# Tuning a minibinder against an archaeal thioredoxin

The target is an archaeal thioredoxin, from a family of small proteins known for thiol–disulfide exchange. The binding site combines helical surface with loops and mixes charged and nonpolar side chains.

Target sequence: MADAESGTLETMRPNPAWDADSYADAVETLSEEGLVFRIWGGDWCKDCRNQLPDFGAALRAAEVPEDRIHHHPVEKEEDGSKTGPLVEEYDIELIPTVVVERDGEEVARFVEEARVSIAVYLADELRS

Starting binder, 74 residues: SLKYRDYTDEQLADESLRTQWAARRYYDRLADKNLSRRERREAQRKAEEYGAEIRELQAERLELEQEWLRERHQ

Modelled complex:
């Protein structure tokens, strides 16, 4: 079931030219049954615009059902803090942040940026 | 690719973002059932041009990602 109460991140719309075959190992790892993906971000945020469309494409290629993908748009206050759904509960300070849950437990987390794409980073974390 | 050979990681990311968002107009138009034949042909041509550039940029990023994975696991 889609989480209609969380809002929608336009930056999560899949990059239509993303080459899933080049990322087949990451896609396979992200396709594990039961994984839940929570994404905190903002369409105003450059790092989100740079990274989330490719992650959206990876989740589509992995055929993750919409009811296991939760968008959590955040707003940035003048003091730099972030406000939005579950920000305090998940201790979200930087965006984009992606949390992967298995059976209700957090099993991986990507925060803000890395040398590699979100899908590659999370898949590597999940396999280790 | 020789086209992006001397780009930094930041330059590659900026170019990828610019190209993807410029191309999205044409990808969205192809989903429109009310497009005329002429409009569809133009959108298809543009989508192919941007798609090829996006795939080339992605190939450069993949090389960097494979290097990172090798370094991480040594």
């Amino acid at each position: 079931m889609a989480d209609a109460e969380s809002g929608t991140l336009e930056t999560m719309r899949p990059n239509p030219a993303w080459d899933a075959d080049s990322y087949a190992d990451a896609v396979e790892t992200l396709s594990e049954e039961g994984l839940v993906f929570r994404i905190w971000g903002g369409d105003w945020c450059k790092d989100c615009r740079n990274q989330l469309p490719d992650f959206g494409a990876a989740l589509r290629a992995a055929e993750v059902p919409e009811d296991r993908i939760h968008h959590h748009p955040v707003e940035k206050e003048e003091d730099g803090s972030k406000t939005g759904p579950l920000v305090e509960e998940y201790d979200i300070e930087l965006i984009p942040t992606v949390v992967v849950e298995r059976d209700g437990e957090e099993v991986a987390r990507f925060v803000e940026e890395a040398r590699v794409s979100i899908a590659v980073y999370l898949a590597d974390e999940l396999r280790s | 690719s020789l086209k992006y050979r001397d780009y930094t990681d930041e330059q590659l990311a900026d170019e990828s973002l610019r190209t993807q968002w410029a191309a999205r107009r044409y990808y969205d138009r192809l989903a429109d059932k009310n497009l005329s034949r002429r409009e569809r042909r133009e959108a298809q041509r543009k989508a192919e041009e941007y798609g090829a550039e996006i795939r080339e940029l992605q190939a450069e990023r993949l090389e960097l990602e494979q290097e990172w994975l090798r370094e991480r696991h040594q």

The binder's first helix lies along target Arg13 to Pro16 and Lys46 to Pro53. Its second runs past target Ala17 to Tyr23, Asp54 and Arg115 to Glu125. All structures here are models, and the effects on binding are computed estimates that no experiment has checked.

Every change is in the binder. Each variant is built on and compared with the reference, meaning the best design so far.

## 1. His73Glu

His73, near the binder's C-terminus, hydrogen-bonds to target Asp124. Glutamate here is expected to leave affinity about the same, so it is not kept. Glu73 finds no steady partner and binder Arg72 loses its salt bridge to target Glu125, suggesting that these edge contacts contribute little.

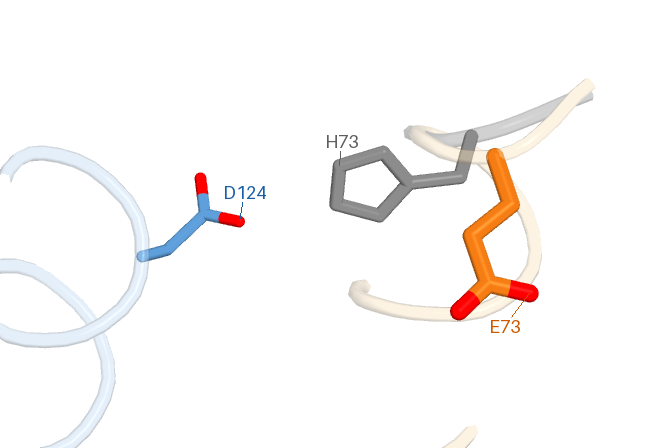
His73Glu beside target Asp124, with the old side chain gray, the new one orange and target residues blue. Here and below, any dashes link polar atoms that lie close in one sampled model; a bond that most other predictions lack is treated as absent in the text.

## 2. Gln20Arg

In the first helix, Gln20 rests against target Asn15 and Pro53. Predicted binding hardly moves with arginine, and the reference stands. Arg20 keeps that packing, hydrogen-bonds to the target's Asn50 backbone and pairs with its Asp54. Binder Arg61 loses its own bridge to Asp54, so the change may simply trade partners.

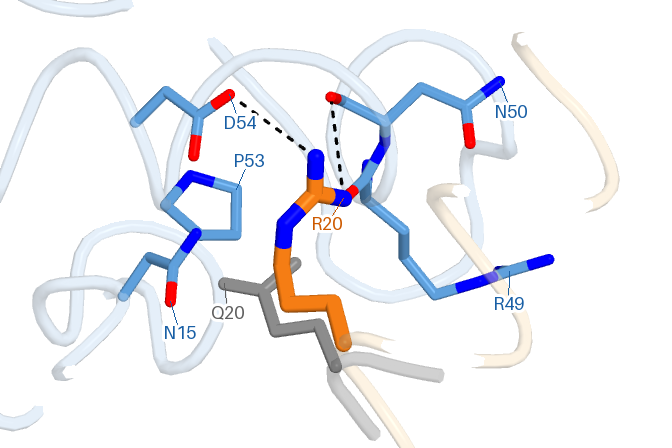
Gln20Arg with target Asn15, Arg49, Asn50, Pro53 and Asp54.

## 3. Glu65Ala

Glu65, in the second helix, hydrogen-bonds to target Tyr23 and Ser117, including the serine's backbone, and lies against Val116 and Val120. Alanine is predicted to diminish binding and is dropped. Only the Val116 contact survives at this position, probably because a methyl group has neither the carboxylate's reach nor its ability to accept hydrogen bonds.

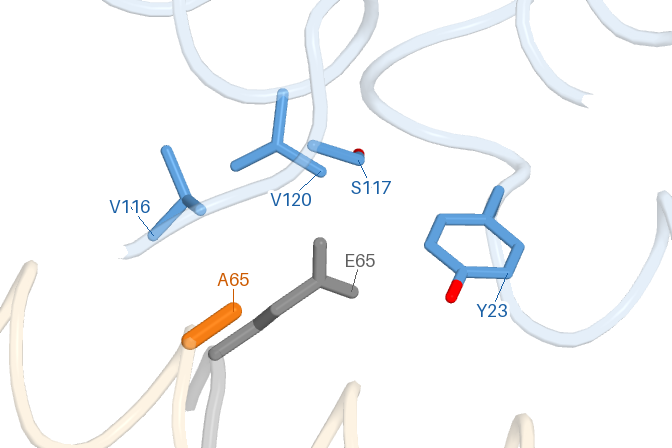
Glu65Ala with target Tyr23, Val116, Ser117 and Val120.

## 4. Arg24Gly

Arg24, in the first helix, lies against target Arg13 despite their shared charge. Glycine is expected to reduce affinity, so arginine stays. The variant's docking is too uncertain to read contacts from, though losing the side chain and loosening the helix could both contribute.

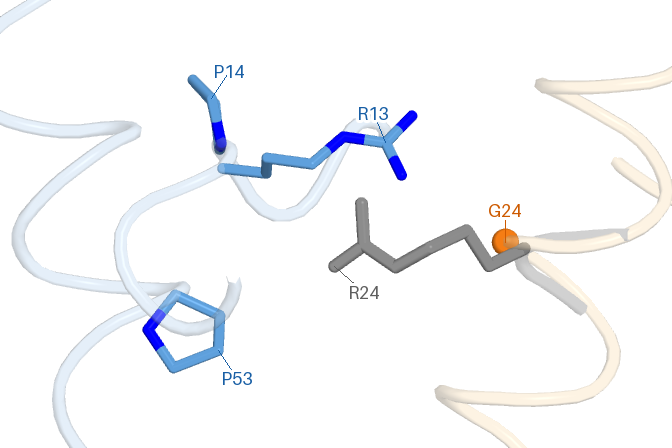
Arg24Gly overlaid on the reference pose, with target Arg13, Pro14 and Pro53.

## 5. Arg24Lys

Lysine preserves the positive charge that Arg24 holds beside target Arg13. This change is predicted to diminish binding and is set aside. Again no reliable binding arrangement emerges, but charge alone apparently does not reproduce what arginine offers.

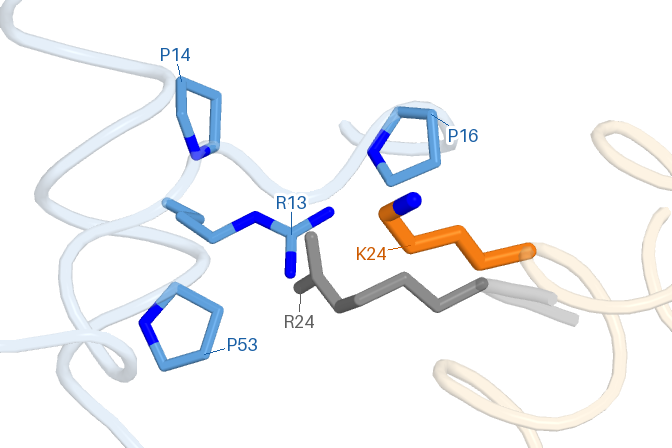
Arg24Lys with target Arg13, Pro14, Pro16 and Pro53.

## 6. Ser16Asn

Ser16, in the first helix, has no consistent contact with the target. Asparagine is expected to enhance affinity, and this variant becomes the reference. Asn16 hydrogen-bonds to target Asn50, while binder His73 settles against target Asp124. A side chain longer than serine may engage this polar patch more easily.

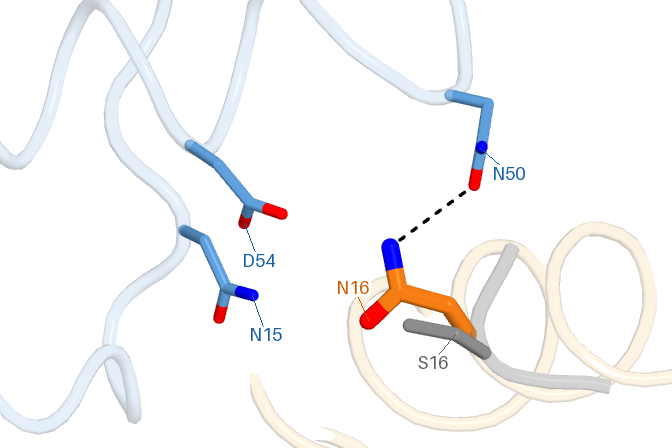
Ser16Asn with target Asn15, Asn50 and Asp54.

## 7. Arg24Tyr

In the current reference, Arg24 touches target Arg13 and Pro16 and hydrogen-bonds to the backbone at Arg13 and Pro14. Tyrosine is predicted to diminish binding sharply and is rejected. The ring still lies along the loop and bonds to the Arg13 backbone, but the Pro14 bond disappears and binder Gln20 leaves target Asn15. A bulky, rigid ring may fit this spot poorly.

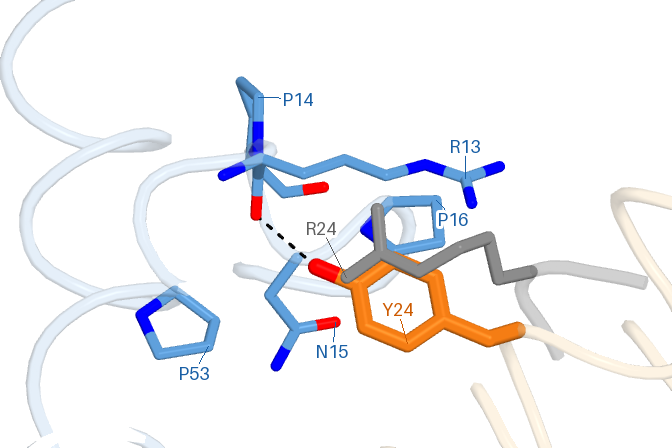
Arg24Tyr with target Arg13 through Pro16 and Pro53.

## 8. Glu10Asp and Leu69Phe

Glu10, in the first helix, only grazes target Lys46, while Leu69, in the second, sits against target Val120 and Asp124. Together the changes are expected to reduce affinity greatly, and neither is kept. Asp10 has no steady contact, and Phe69 loses Val120. Poorer nonpolar packing is plausible, but the effects cannot be separated.

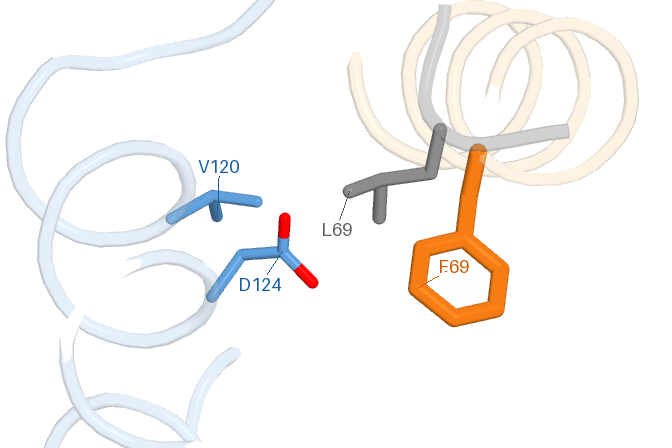
Leu69Phe with target Val120 and Asp124.

## 9. Ala23Tyr and Leu64Arg

Neither Ala23 in the first helix nor Leu64 in the second touches the target consistently. The pair is predicted to boost binding, and both enter the reference. Binder Tyr23 now covers target Pro16 and Ala17, although binder Gln58 loses target Trp18. Arg64 still has no steady partner. The ring's new packing is an attractive explanation, but this variant does not isolate it.

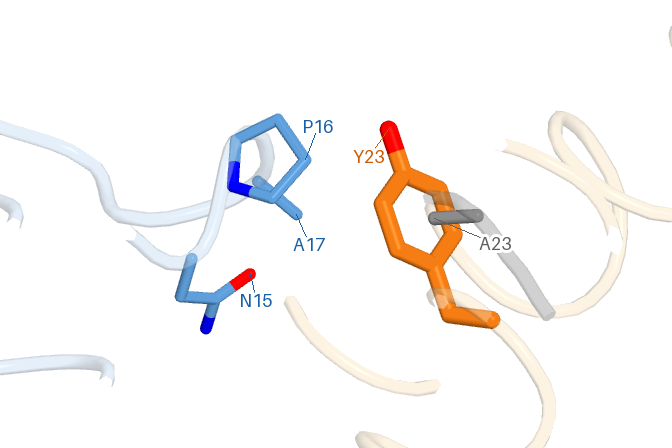
Ala23Tyr with target Asn15, Pro16 and Ala17.

## 10. Arg24Thr and Arg72Phe

Arg24 lies against target Arg13 and bonds to its backbone. Arg72, late in the second helix, engages target Tyr121 and forms salt bridges with Asp124 and Glu125. Replacing both is expected to reduce affinity substantially, so the reference holds. Thr24 only brushes Arg13, Phe72 loses its partners, and binder Tyr23 and Tyr27 give up some loop packing. Either change could be responsible.

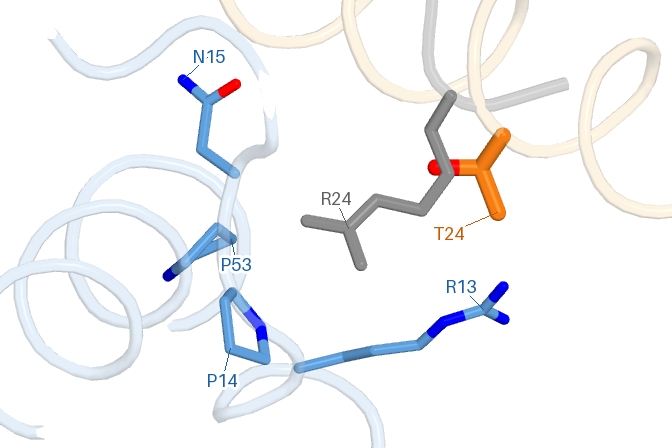
Arg24Thr with target Arg13, Pro14, Asn15 and Pro53.

## 11. Ala13Asp

Ala13, in the first helix, hydrogen-bonds through its backbone to target Asn50. No real shift in binding is predicted for aspartate, and alanine stays. Asp13 bonds to and rests against the same residue, perhaps gaining only enough to offset the water it sheds.

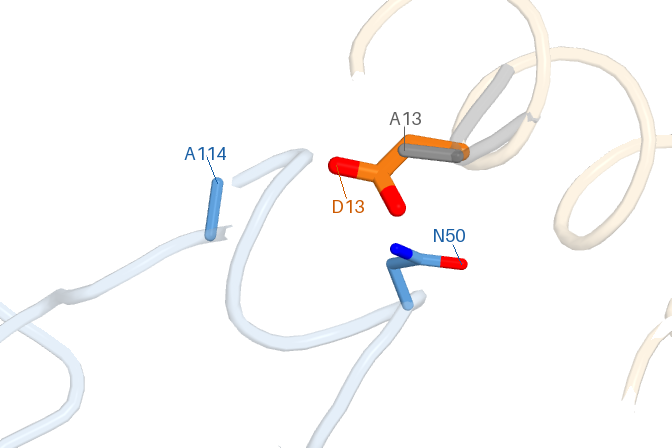
Ala13Asp with target Asn50 and Ala114.

## 12. Asp14Val and Asp28Leu

These first-helix aspartates form salt bridges, Asp14 with target Lys46 and Asp28 with target Arg13. The double change is predicted to diminish binding and is discarded. Neither nonpolar replacement makes steady contact, and binder Arg72 also loses target Tyr121. Lost charge pairing is the likely cost, though each bridge's share is unknown.

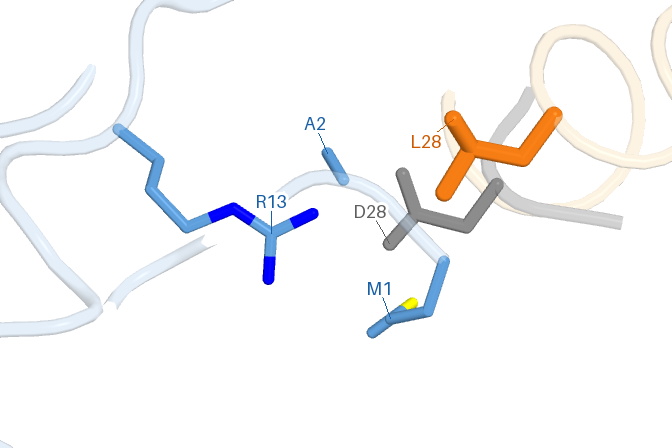
Asp28Leu with target Met1, Ala2 and Arg13.

## 13. Arg61Glu

From the second helix, Arg61 forms a salt bridge with target Asp54. Reversing its charge is expected to reduce affinity, so Arg61 remains. Glu61 puts a carboxylate beside that aspartate, probably turning attraction into repulsion. Farther along, binder Glu65 and Arg72 also shed contacts.

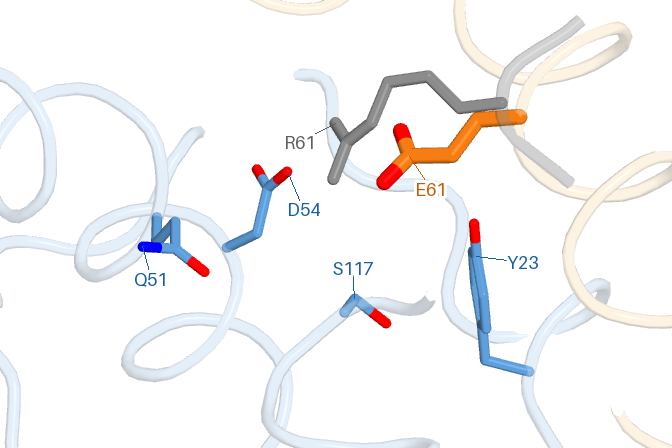
Arg61Glu with target Tyr23, Gln51, Asp54 and Ser117.

## 14. Arg24Asn and Gln58Phe

Arg24 contacts target Arg13 and its backbone, while Gln58, in the second helix, hydrogen-bonds to the target's Asp19 backbone. Expected affinity is essentially unchanged, and the pair is not adopted. Asn24 touches Arg13 without the hydrogen bond, and Phe58 spreads across target Ala17, Trp18, Asp19 and Tyr23. The new packing may offset a loss at position 24, or both changes may be neutral.

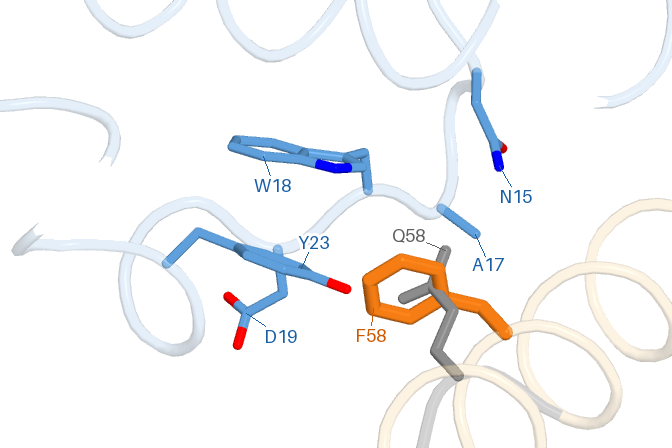
Gln58Phe with target Asn15, Ala17, Trp18, Asp19 and Tyr23.

## 15. Gln20Tyr

Gln20 still sits against target Asn15 and Pro53. Tyrosine is predicted to boost binding strongly, making this the new reference. Tyr20 has the same partners, but its broad ring probably covers them better. Binder Leu17 gains a backbone hydrogen bond to target Asn50, Arg24 meets target Pro16 and Gln58 regains target Trp18, while Arg72 loses target Tyr121.

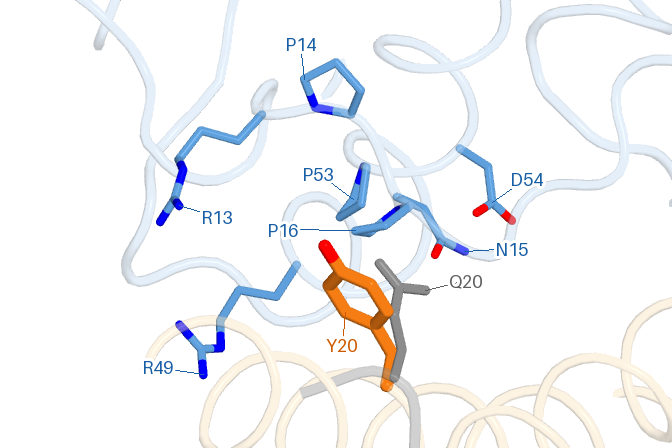
Gln20Tyr with target Arg13 through Pro16, Arg49, Pro53 and Asp54.

## 16. Asn16Tyr

Asn16 hydrogen-bonds to target Asn50. With tyrosine, predicted binding stays about level and the reference is unchanged. Tyr16 bonds to target Asn15 and Asp54 instead, while the backbones of binder Ala13 and Leu17 release Asn50. The gains and losses appear to cancel.

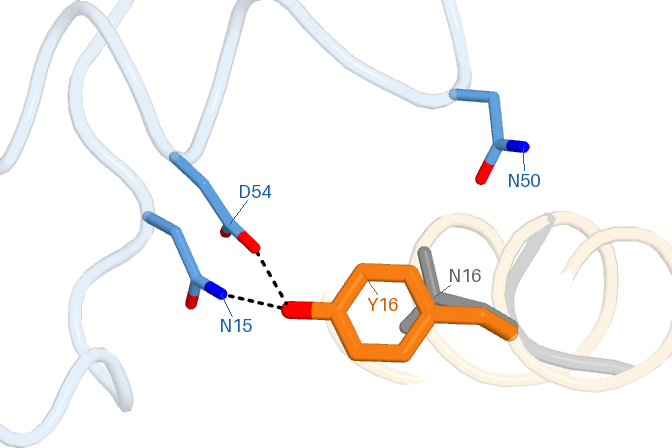
Asn16Tyr with target Asn15, Asn50 and Asp54.

## 17. Tyr20Arg

Tyr20 covers target Asn15 and Pro53. Arginine is expected to reduce affinity steeply, so tyrosine stays. Arg20 keeps those partners and adds bonds to the target's Arg49 and Asn50 backbone, plus a salt bridge to Asp54. However, binder Trp21 loses target Arg49, and Leu17 loses its Asn50 bond. Since arginine only matched glutamine earlier, ring packing seems worth more here than extra polar contacts.

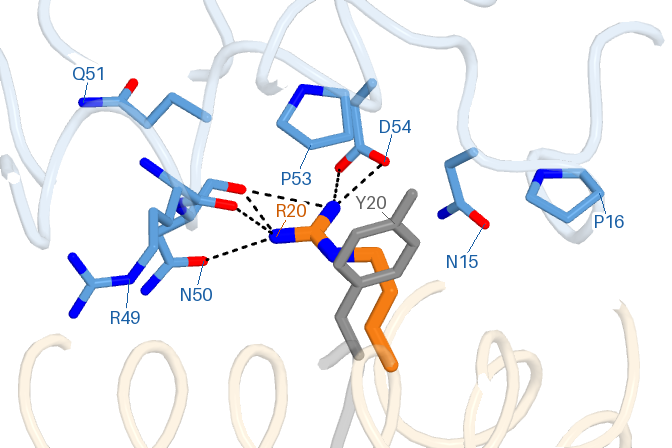
Tyr20Arg with target Asn15, Pro16, Arg49, Asn50, Gln51, Pro53 and Asp54.

## 18. Tyr23Arg

Binder Tyr23 lies over target Pro16 and Ala17. Arginine is predicted to diminish binding markedly and is not retained. Arg23 touches only Pro16, and neighboring Arg24 abandons target Pro14 and Pro16 for target Glu10. This suggests that the ring suits the nonpolar patch and helps position its neighbor.

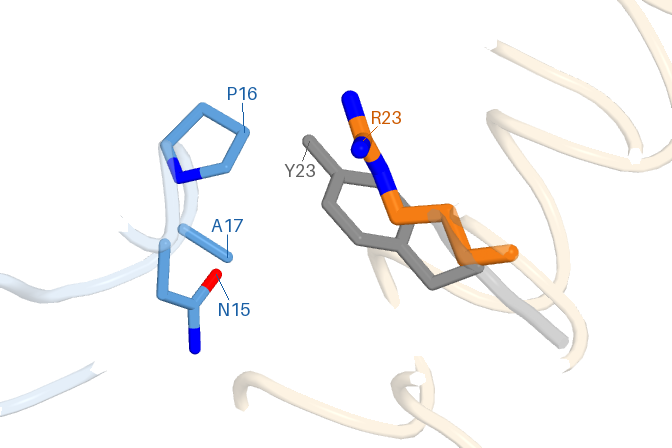
Tyr23Arg with target Asn15, Pro16 and Ala17.

## 19. Asn16Asp

Aspartate puts a charge in place of the Asn16 amide that bonds to target Asn50. Affinity is expected to stay much the same, and asparagine is retained. Asp16 loses that bond and sits near the like-charged target Asp54, and the nearby backbone bonds to Asn50 also go. The contacts do not explain this tolerance, but the Asn50 bond looks dispensable.

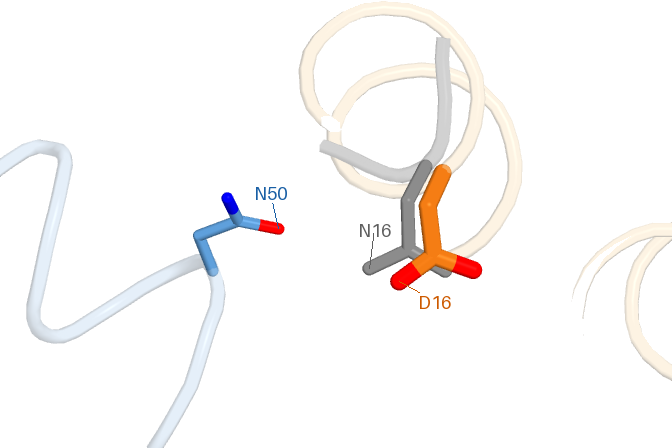
Asn16Asp with target Asn50.

## The best design

Variant 15 is the best overall, carrying Ser16Asn, Gln20Tyr, Ala23Tyr and Leu64Arg. It is predicted to bind far better than the starting design, with a confidently modeled interface.

Final sequence: SLKYRDYTDEQLADENLRTYWAYRRYYDRLADKNLSRRERREAQRKAEEYGAEIRELQAERLEREQEWLRERHQ

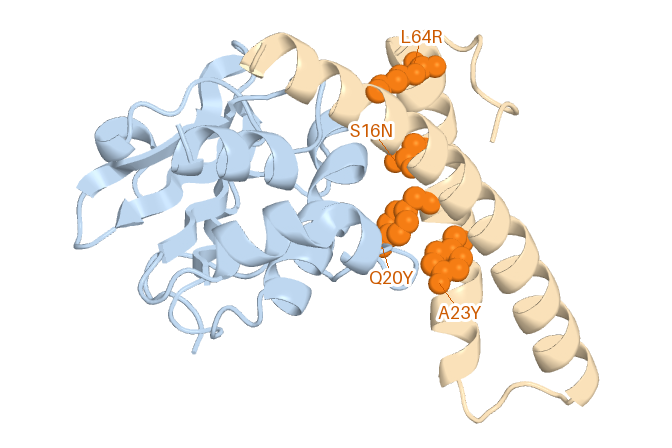
The final complex, with the target pale blue, the binder pale orange and side chains that differ from the start as orange spheres.

## What this target wants

The predictions favor aromatic rings over the target's prolines: binder Tyr20 against Asn15 and Pro53, and binder Tyr23 against Pro16 and Ala17. Arginine is a poor substitute at either position.

They also favor binder Arg24 along the target's Arg13 loop, Glu65 bonding to target Tyr23 and Ser117, and Arg61 opposite target Asp54. Avoid glycine, lysine or tyrosine at 24, alanine at 65 and a negative charge at 61. Binder Asp14, Asp28, Leu69 and Arg72 look worth keeping, though they were replaced only in paired changes.

There is more freedom at binder position 16, where asparagine is preferred to serine but tyrosine and aspartate do about as well as asparagine, and at 13 and 73, which tolerate an acidic side chain.